The starting design is an antibody Fv set against a Bifidobacterium sugar transferase, or possibly one domain of it.

Target: MAIIINDYQPKGDETVEVQFPGSKTRYKVKSPDALTIGDLRAITSGDIDCFYTLFPAEAHPLLDQLHPEQLNGFITAWTGSPKD

Starting Fv: VH: QVQLQQSDAELVKPGASVKISCKASGYGTILYPIHWVKQKPEQGLEWIGYIIPFNSLIKYNEKFKGKATLTADKSSSTAYMQLNSLTSEDSAVYFCKMKRYSYWGQGTTLTVSS VL: DIVMTQSQKFMSTSLGNRVSVTCKASQNVDDDVAWFQQKPGQSPKTLIYSASTRHSGVPDRFTGSGSGTDFTLTINNVQSEDLAEYFCQQDYSAPVTFGGGTKLEIK

A model of the two together, with the target as the first chain:
């Protein structure tokens, strides 16, 4: 008897748009629901670099300029948590 | 399907502390805030705060700072709420909830009695 | 803090009727409003989220409407099992706040 893993059926928007301070560019980032197991392993490693994998390489210099509170603000919005 | 399982009811004396647990089933649940809510008998609901388990990002209701301490263990997908310096005013049912899946835990009744 | 006001603490109706439970936010909360049903001795149960989206398994007779500051939960064709208390909640901004509740009685 084989166990067959069915194709993923998306139920909503798979990405959200993120705009950094001082930039007009909006980057597409996977929503939390769209993360694969591989994505989850990467972001749960506890290393700050894990958030870089959510963004394309051209956005990484913008991430480098964020203060930790701005990253926390992104995580709050990304997870659907109430605004401050 | 996600479910939230809370620890059993507690009967404690004034001045003690208690730690209530909320275990989320399912993968990826550690990315979402676990909220804590207080309900006294025949009263409304009060929000205590949330914790996002994967990075322990916490937000408290100012009314509960010093009373409640939120922690999480991401390896077990479990959130905890410790309530300190208990008085009869802390007697209530405490719920955890997760917005993403619109689930409430079954509630943990806390009774503070001498 | 955003105050969520349910002006009707009690409502009484008959089986089959239509009732509307209102909730007013003290400031704009977009559509970040949920409605919960709570029966005595039970945990709350989500009926509606995002102001108008029914949670899985909730009967079609429950509908939510509104945006900004004025929100309504409508129960069509009221059934005996709808005897409960109904709460609104905003999670637009911390602290998350709840309405005071509306107890529905069925004659």
């Amino acid at each position: 008897m084989a166990i067959i893993i069915n194709d993923y059926q998306p139920k909503g928007d798979e990405t959200v748009e993120v705009q950094f301070p001082g930039s007009k560019t909006r980057y597409k980032v996977k929503s939390p629901d769209a993360l694969t197991i591989g994505d989850l392993r990467a972001i749960t490693s506890g290393d700050i670099d894990c958030f870089y994998t959510l963004f394309p390489a051209e956005a990484h210099p913008l991430l480098d300029q964020l203060h930790p509170e701005q990253l926390n603000g992104f995580i709050t919005a990304w997870t659907g948590s109430p605004k401050d | 399907q996600v479910q939230l399982q809370q620890s059993d009811a507690e009967l404690v004396k004034p001045g003690a502390s208690v730690k209530i647990s909320c275990k989320a089933s399912g993968y990826g649940t550690i990315l979402y805030p676990i909220h804590w809510v207080k309900q006294k008998p025949e009263q409304g609901l009060e929000w205590i705060g949330y914790i996002i388990p994967f990075n322990s990002l916490i937000k408290y209701n100012e009314k509960f700072k010093g009373k409640a301490t939120l922690t999480a263990d991401k390896s077990s997908s479990t959130a905890y709420m410790q309530l300190n310096s208990l008085t009869s005013e802390d007697s209530a049912v405490y719920f955890c909830k997760m917005k993403r899946y619109s689930y409430w835990g079954q509630g943990t009744t806390l009774t503070v009695s001498s | 803090d955003i105050v969520m006001t349910q002006s009707q603490k009690f409502m009484s109706t008959s089986l089959g009727n239509r009732v509307s439970v209102t909730c007013k936010a003290s400031q704009n909360v977009d559509d970040d409003v949920a409605w919960f049903q709570q029966k005595p001795g039970q945990s709350p149960k989500t009926l509606i989220y995002s102001a108008s989206t029914r949670h899985s398994g909730v009967p079609d007779r429950f509908t939510g409407s509104g945006s900004g500051t004025d929100f309504t939960l409508t129960i069509n064709n009221v059934q005996s099992e709808d005897l409960a208390e109904y709460f609104c909640q905003q999670d637009y901004s911390a602290p998350v706040t709840f309405g005071g509740g509306t107890k529905l009685e069925i004659k």

All structures here are generated by a model, and every outcome is computed from them rather than measured. Numbering runs sequentially along each chain, without an antibody scheme. Binder residues carry VH or VL, and unprefixed residues are the target's.

VH covers a largely helical surface. In CDR-H1, VH Ile30 rests on Thr44, VH Leu31 on Leu40 and Ile43, and VH Tyr32 on Pro32 while hydrogen-bonding to Asp33. VH Arg100 forms a salt bridge with that same aspartate. CDR-H2 lies across Phe51, Asn72, Ile75 and Thr79.

Both chains hold the target's C-terminal tail. VH His35, VH Tyr50 and VL Val96 surround Pro82, CDR-L3 hydrogen-bonds to the Lys83 backbone, and VH Lys59 pairs with Asp84. Each step is compared with the incumbent, the best design so far.

## Step 1: VH P33L

VH Pro33, in CDR-H1, sits against Ser81. The P33L variant is a drop, predicted to bind far worse. It has no reliable modelled pose, but leucine plausibly crowds the tail and gives up proline's restraint on the loop.

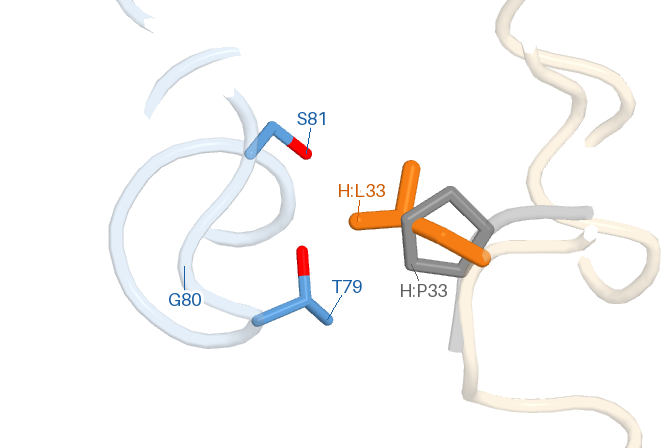
VH P33L beside Thr79, Gly80 and Ser81, with the old side chain gray, the new one orange and target residues blue. These views use one predicted model apiece and draw its polar contacts as dashes; the description keeps to bonds found in a majority of the models.

## Step 2: VH F54Y and VL A94L

VH Phe54 in CDR-H2 touches Phe51 and Ile75, while VL Ala94 in CDR-L3 bonds backbone to backbone with Lys83. I'd flag the pair as probably far looser than the incumbent, going by the prediction. The complex is too uncertain to interpret. A hydroxyl on a greasy patch or extra bulk by the tail could each be responsible.

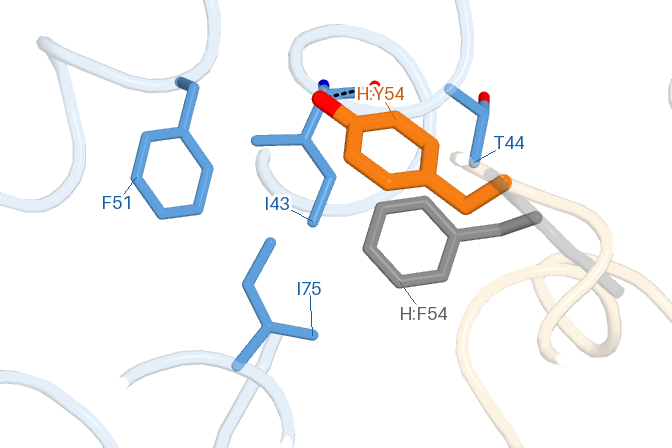
VH F54Y with Ile43, Thr44, Phe51 and Ile75.

## Step 3: VH L31D

VH Leu31 nestles against Leu40 and Ile43. The model suggests that L31D leaves affinity far lower than before, and it finds no convincing placement. Burying a carboxylate against aliphatic side chains probably costs its hydration and offers no partner in return.

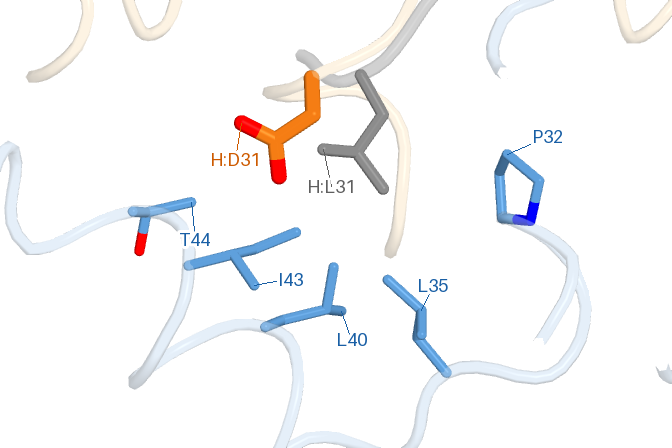
VH L31D, laid onto the earlier pose, near Leu35, Leu40 and Ile43.

## Step 4: VH L31D and VH F54L

This step changes both the leucine on Leu40 and Ile43 and the ring on Phe51 and Ile75. The binder bearing both is predicted to engage the target far less tightly than the incumbent. Its pose is again unresolved. L31D alone does comparable damage, so we learn little about F54L.

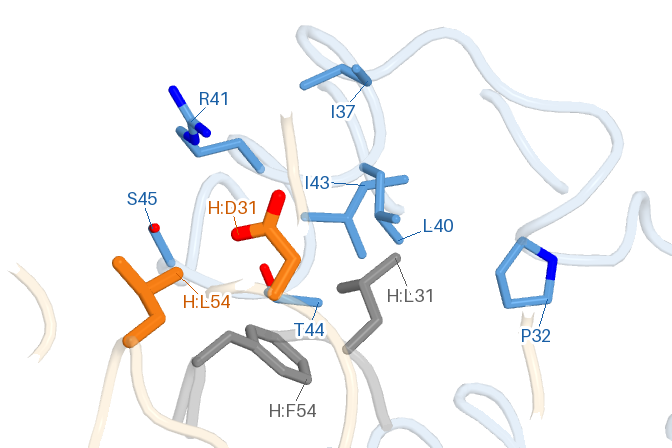
VH L31D and VH F54L with Leu40, Arg41, Ile43 and Thr44.

## Step 5: VH G28K and VL V96Y

VH Gly28 in CDR-H1 only grazes Leu40, and VL Val96 in CDR-L3 leans on Pro82. Together the substitutions are a large predicted loss for binding, with no trustworthy pose. Tyrosine may be too big for the space around Pro82, but its effect cannot be separated from the lysine's.

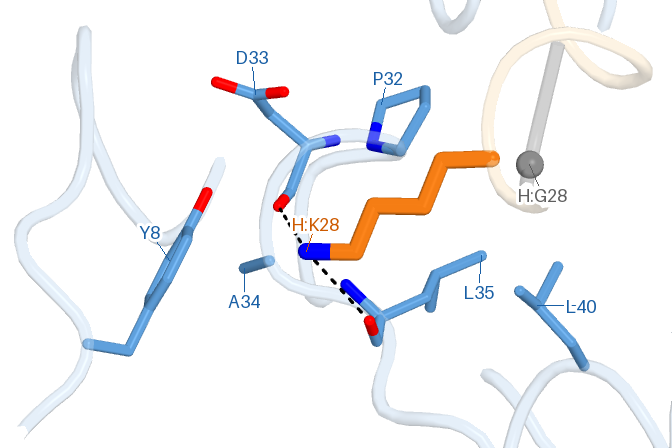
VH G28K near Pro32, Asp33, Leu35 and Leu40.

## Step 6: VH L31Y and VH Y32K

VH Leu31 covers Leu40 and Ile43, and VH Tyr32 lies on Pro32 while bonding to Asp33's backbone and side chain. This variant is a drop, with much weaker computed binding and no settled arrangement. Lysine might pair with Asp33, but it lacks a flat face for Pro32, and the new tyrosine may crowd the hydrophobic patch.

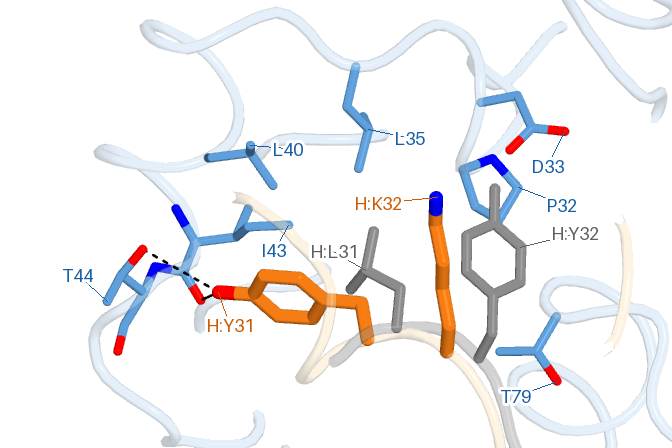
VH L31Y and VH Y32K with Pro32, Asp33, Leu40 and Ile43.

## Step 7: VH L31F

Here the leucine on Leu40 and Ile43 becomes an aromatic hydrophobe. The prediction flags L31F as probably looser than the incumbent. The ring keeps both partners and reaches Leu35 and Trp78, and VH Phe54 picks up Cys50, but VH Ile30 loses Thr44. The larger side chain may displace the loop, so touching more residues need not mean fitting better.

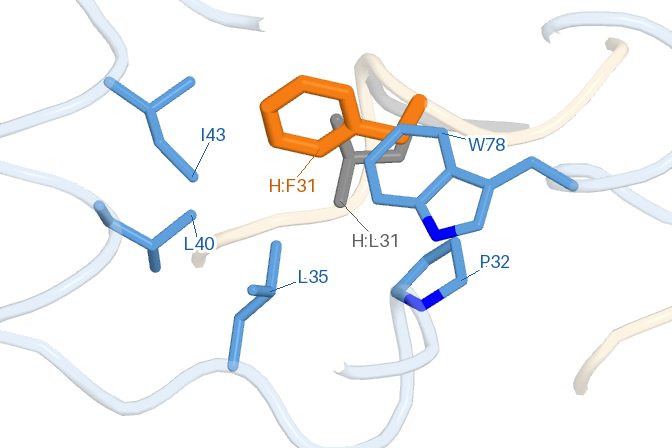
VH L31F among Pro32, Leu35, Leu40, Ile43 and Trp78.

## Step 8: VL V96I

VL Val96 contacts Pro82, and isoleucine adds just one carbon. The model suggests that V96I leaves affinity lower than before. With no dependable pose, I can only infer that the space around Pro82 is already full.

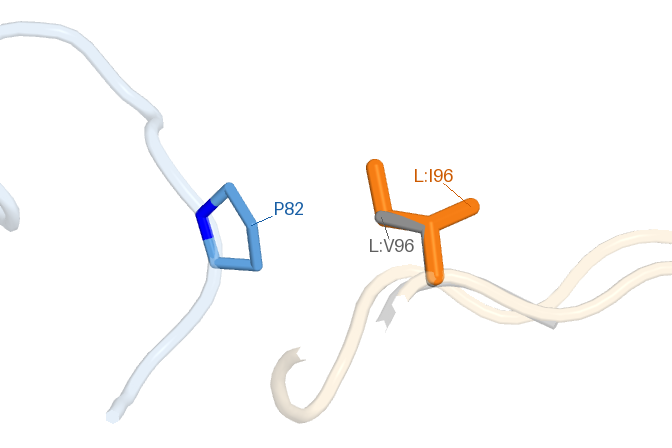
VL V96I next to Pro82.

## Step 9: VH R100H

VH Arg100, in CDR-H3, lies against Asp33 and salt-bridges to it. The binder bearing R100H is predicted to engage the target more tightly, and becomes the incumbent.

Histidine contacts both Pro32 and Asp33. VH Tyr32 trades its bonds to Asp33 for one to the Pro32 backbone, VH Tyr27 reaches Leu40, and VH Pro33 shifts from Ser81 to Thr79. A compact ring may fit this helical spot well enough to outweigh the salt bridge, since water competes for exposed charges.

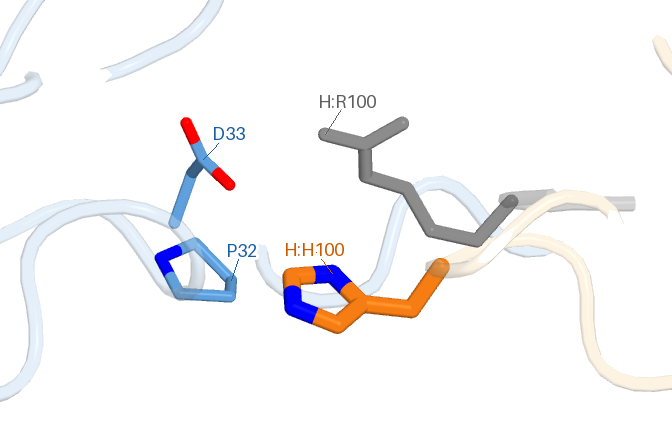
VH R100H with Pro32 and Asp33.

## Step 10: VH P33Y and VH K99V

VH Pro33 now rests on Thr79, and VH Lys99 in CDR-H3 hydrogen-bonds to the Gly80 backbone. The pair is a large computed loss for binding, and the model cannot place it with confidence. Bulk at VH position 33 is suspect, as in step 1, but valine also removes a hydrogen-bond donor.

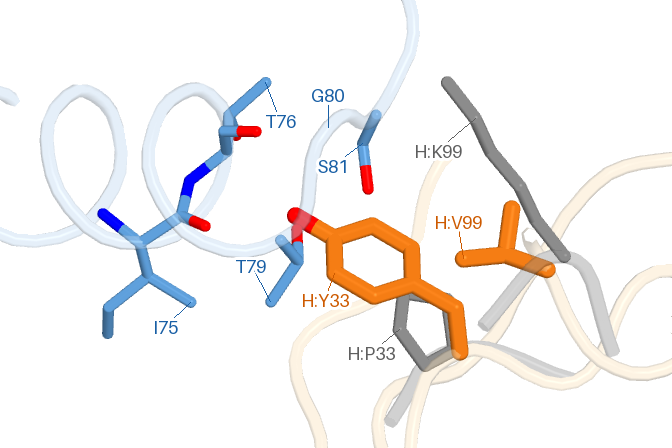
VH P33Y and VH K99V, laid onto the earlier pose, near Thr79, Gly80 and Ser81.

## Step 11: VL A94L

In the incumbent, VL Ala94 touches Pro82 and shares a backbone hydrogen bond with Lys83. The A94L variant is a drop, predicted to bind far worse.

Leucine keeps that bond and contacts Pro82, Lys83 and Asp84, while VH His100 gains a bond to Asp33. However, VH Tyr50 loses Pro82 and VH Leu57 loses Ile75. The added bulk may push the target off CDR-H2, and this substitution could account for step 2 by itself.

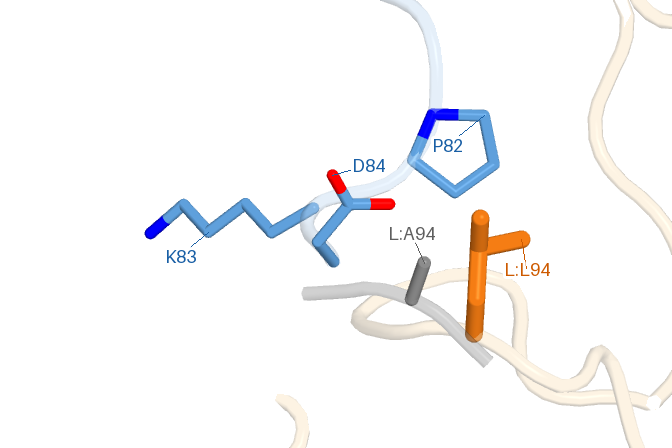
VL A94L against Pro82, Lys83 and Asp84.

## Step 12: VH N55A and VH L57Q

In CDR-H2, VH Asn55 brushes Phe51 and Ile75, and VH Leu57 lies on Asn72 and Ile75. The prediction flags the pair as probably tighter than the incumbent, so both carry forward.

Alanine settles onto Ile75, while glutamine keeps leucine's contacts and adds a hydrogen bond to Thr76. CDR-H1 adjusts too: VH Leu31 gains Pro32 and Leu35, VH Tyr32 returns to the Asp33 backbone, and the contacts of VH Tyr27 with Leu40 and VH Pro33 with Thr79 fade. A methyl on the hydrophobic patch and an amide at its polar rim both make sense, though neither is tested alone.

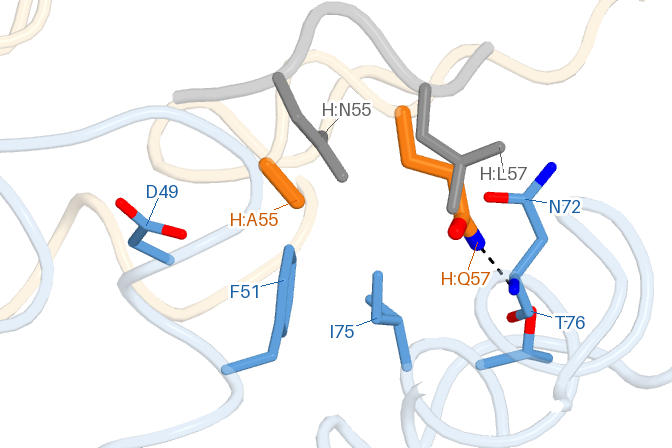
VH N55A and VH L57Q with Phe51, Asn72, Ile75 and Thr76.

## Step 13: VH L31F and VH I52K

VH Leu31 now touches Pro32, Leu35, Leu40, Ile43 and Trp78, and VH Ile52 in CDR-H2 sits on Thr79. The model suggests that the pair leaves affinity far lower than before, with no credible pose. L31F was already unfavorable on the starting design, and a partly buried lysine may add to the cost.

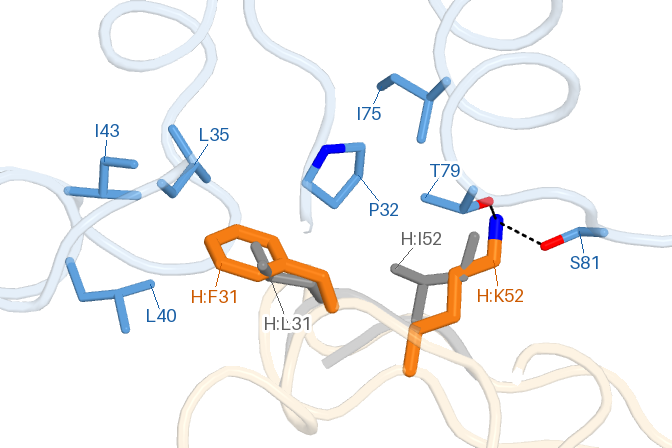
VH L31F and VH I52K with Leu35, Leu40, Ile43 and Thr79.

## Step 14: VH P33G

VH Pro33 by now only skims Thr79 and Ser81. The binder bearing P33G is expected to engage the target less tightly than the incumbent. Glycine makes no consistent contact, and VL Tyr92 loses its packing against Lys83, although VH Lys99 gains contact with Gly80. Since larger and smaller replacements both fare worse, proline's job may be holding the loop's shape.

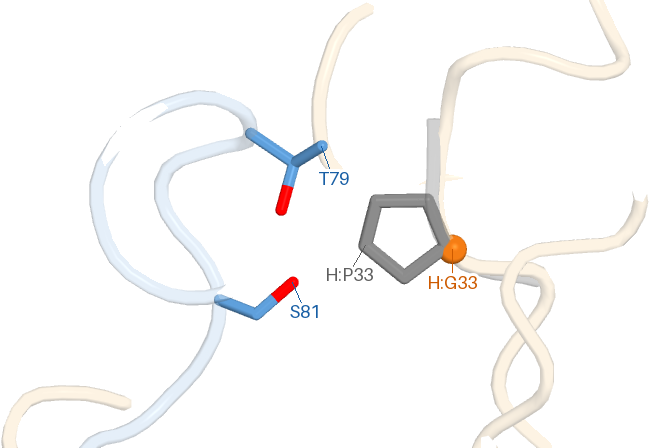
VH P33G beside Thr79 and Ser81.

## Step 15: VH F54L and VL S93D

VH Phe54 is now seated among Ile43, Cys50, Phe51 and Trp78, and VL Ser93 hydrogen-bonds to the Lys83 backbone. The pair is a predicted loss for binding.

Leucine retains only Ile43 and Cys50, and aspartate loses the bond without pairing with Lys83. VH Leu31 also leaves Ile43, and VH Tyr32 loses the Asp33 backbone, while VH Lys99 bonds to Gly80. Lost aromatic packing is a plausible cause, but either substitution could contribute.

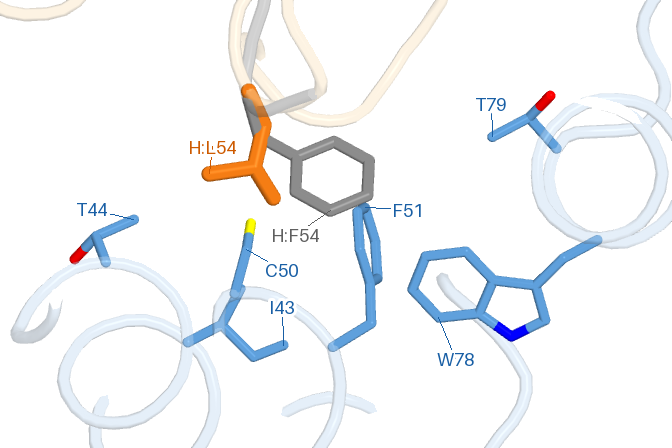
VH F54L with Ile43, Cys50, Phe51 and Trp78.

## Step 16: VL S93R

The serine bonded to the Lys83 backbone becomes a long, basic residue. The S93R variant shows no predicted gain or loss, so the incumbent stays. The hydrogen bond moves to the Asp84 backbone, which looks like an even trade.

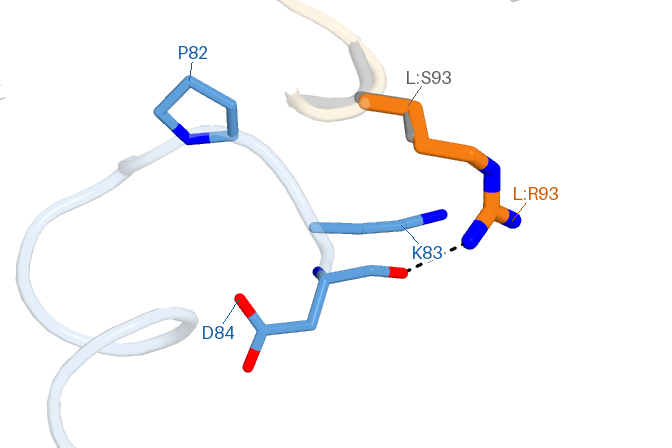
VL S93R near Pro82, Lys83 and Asp84.

## Step 17: VH G28R

VH Gly28 makes only glancing contact with Leu40. The prediction flags G28R as probably tighter than the incumbent, and it is kept.

Arginine lies against Asp33 and hydrogen-bonds to the backbones of Pro32, Asp33 and Leu35, while VL Ser93 loses its bond to Lys83. Guanidinium can donate to several carbonyls at once, which likely suits this turn from helix into loop. Lysine might not do the same, but step 5 cannot settle that because it included V96Y.

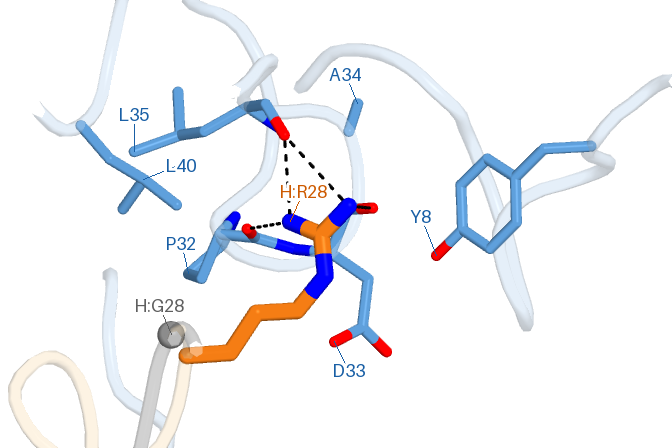
VH G28R with Pro32, Asp33, Ala34 and Leu35.

## The final design

The best design overall carries VH G28R, N55A, L57Q and R100H, with VL unchanged. Its modelled interface is confident, and it is predicted to bind far better than the start.

Final Fv: VH: QVQLQQSDAELVKPGASVKISCKASGYRTILYPIHWVKQKPEQGLEWIGYIIPFASQIKYNEKFKGKATLTADKSSSTAYMQLNSLTSEDSAVYFCKMKHYSYWGQGTTLTVSS VL: DIVMTQSQKFMSTSLGNRVSVTCKASQNVDDDVAWFQQKPGQSPKTLIYSASTRHSGVPDRFTGSGSGTDFTLTINNVQSEDLAEYFCQQDYSAPVTFGGGTKLEIK

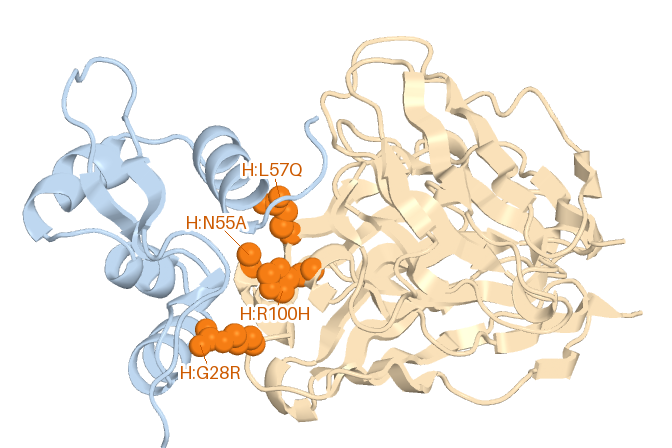
The final complex, with the target pale blue, the binder pale orange and the changed side chains as orange spheres.

Around Pro32 to Leu35, the predictions favor hydrogen-bond donors and compact rings: VH Arg28 for the backbone, VH Tyr32 on Pro32, and VH His100, which ends up bonded to Asp33. The hydrophobic surface beside them prefers leucine at VH 31 over aspartate or phenylalanine. VH Phe54 and VH Ile52 cover the rest of that helical face, though neither is varied alone. Along Asn72 to Thr76, the favored combination is small, nonpolar VH Ala55 with polar VH Gln57.

At the tail, the predictions favor keeping VH Pro33, VL Ala94 and VL Val96 compact. That preserves the setting of Pro82 against VH His35 and VH Tyr50, the CDR-L3 backbone bonds to Lys83, and the VH Lys59 salt bridge to Asp84. VL 93 tolerates serine or arginine. They argue against putting charge on the hydrophobic patch, loosening CDR-H1 with glycine at VH 33, or adding bulk around Pro82, even when the larger side chain touches more of the target.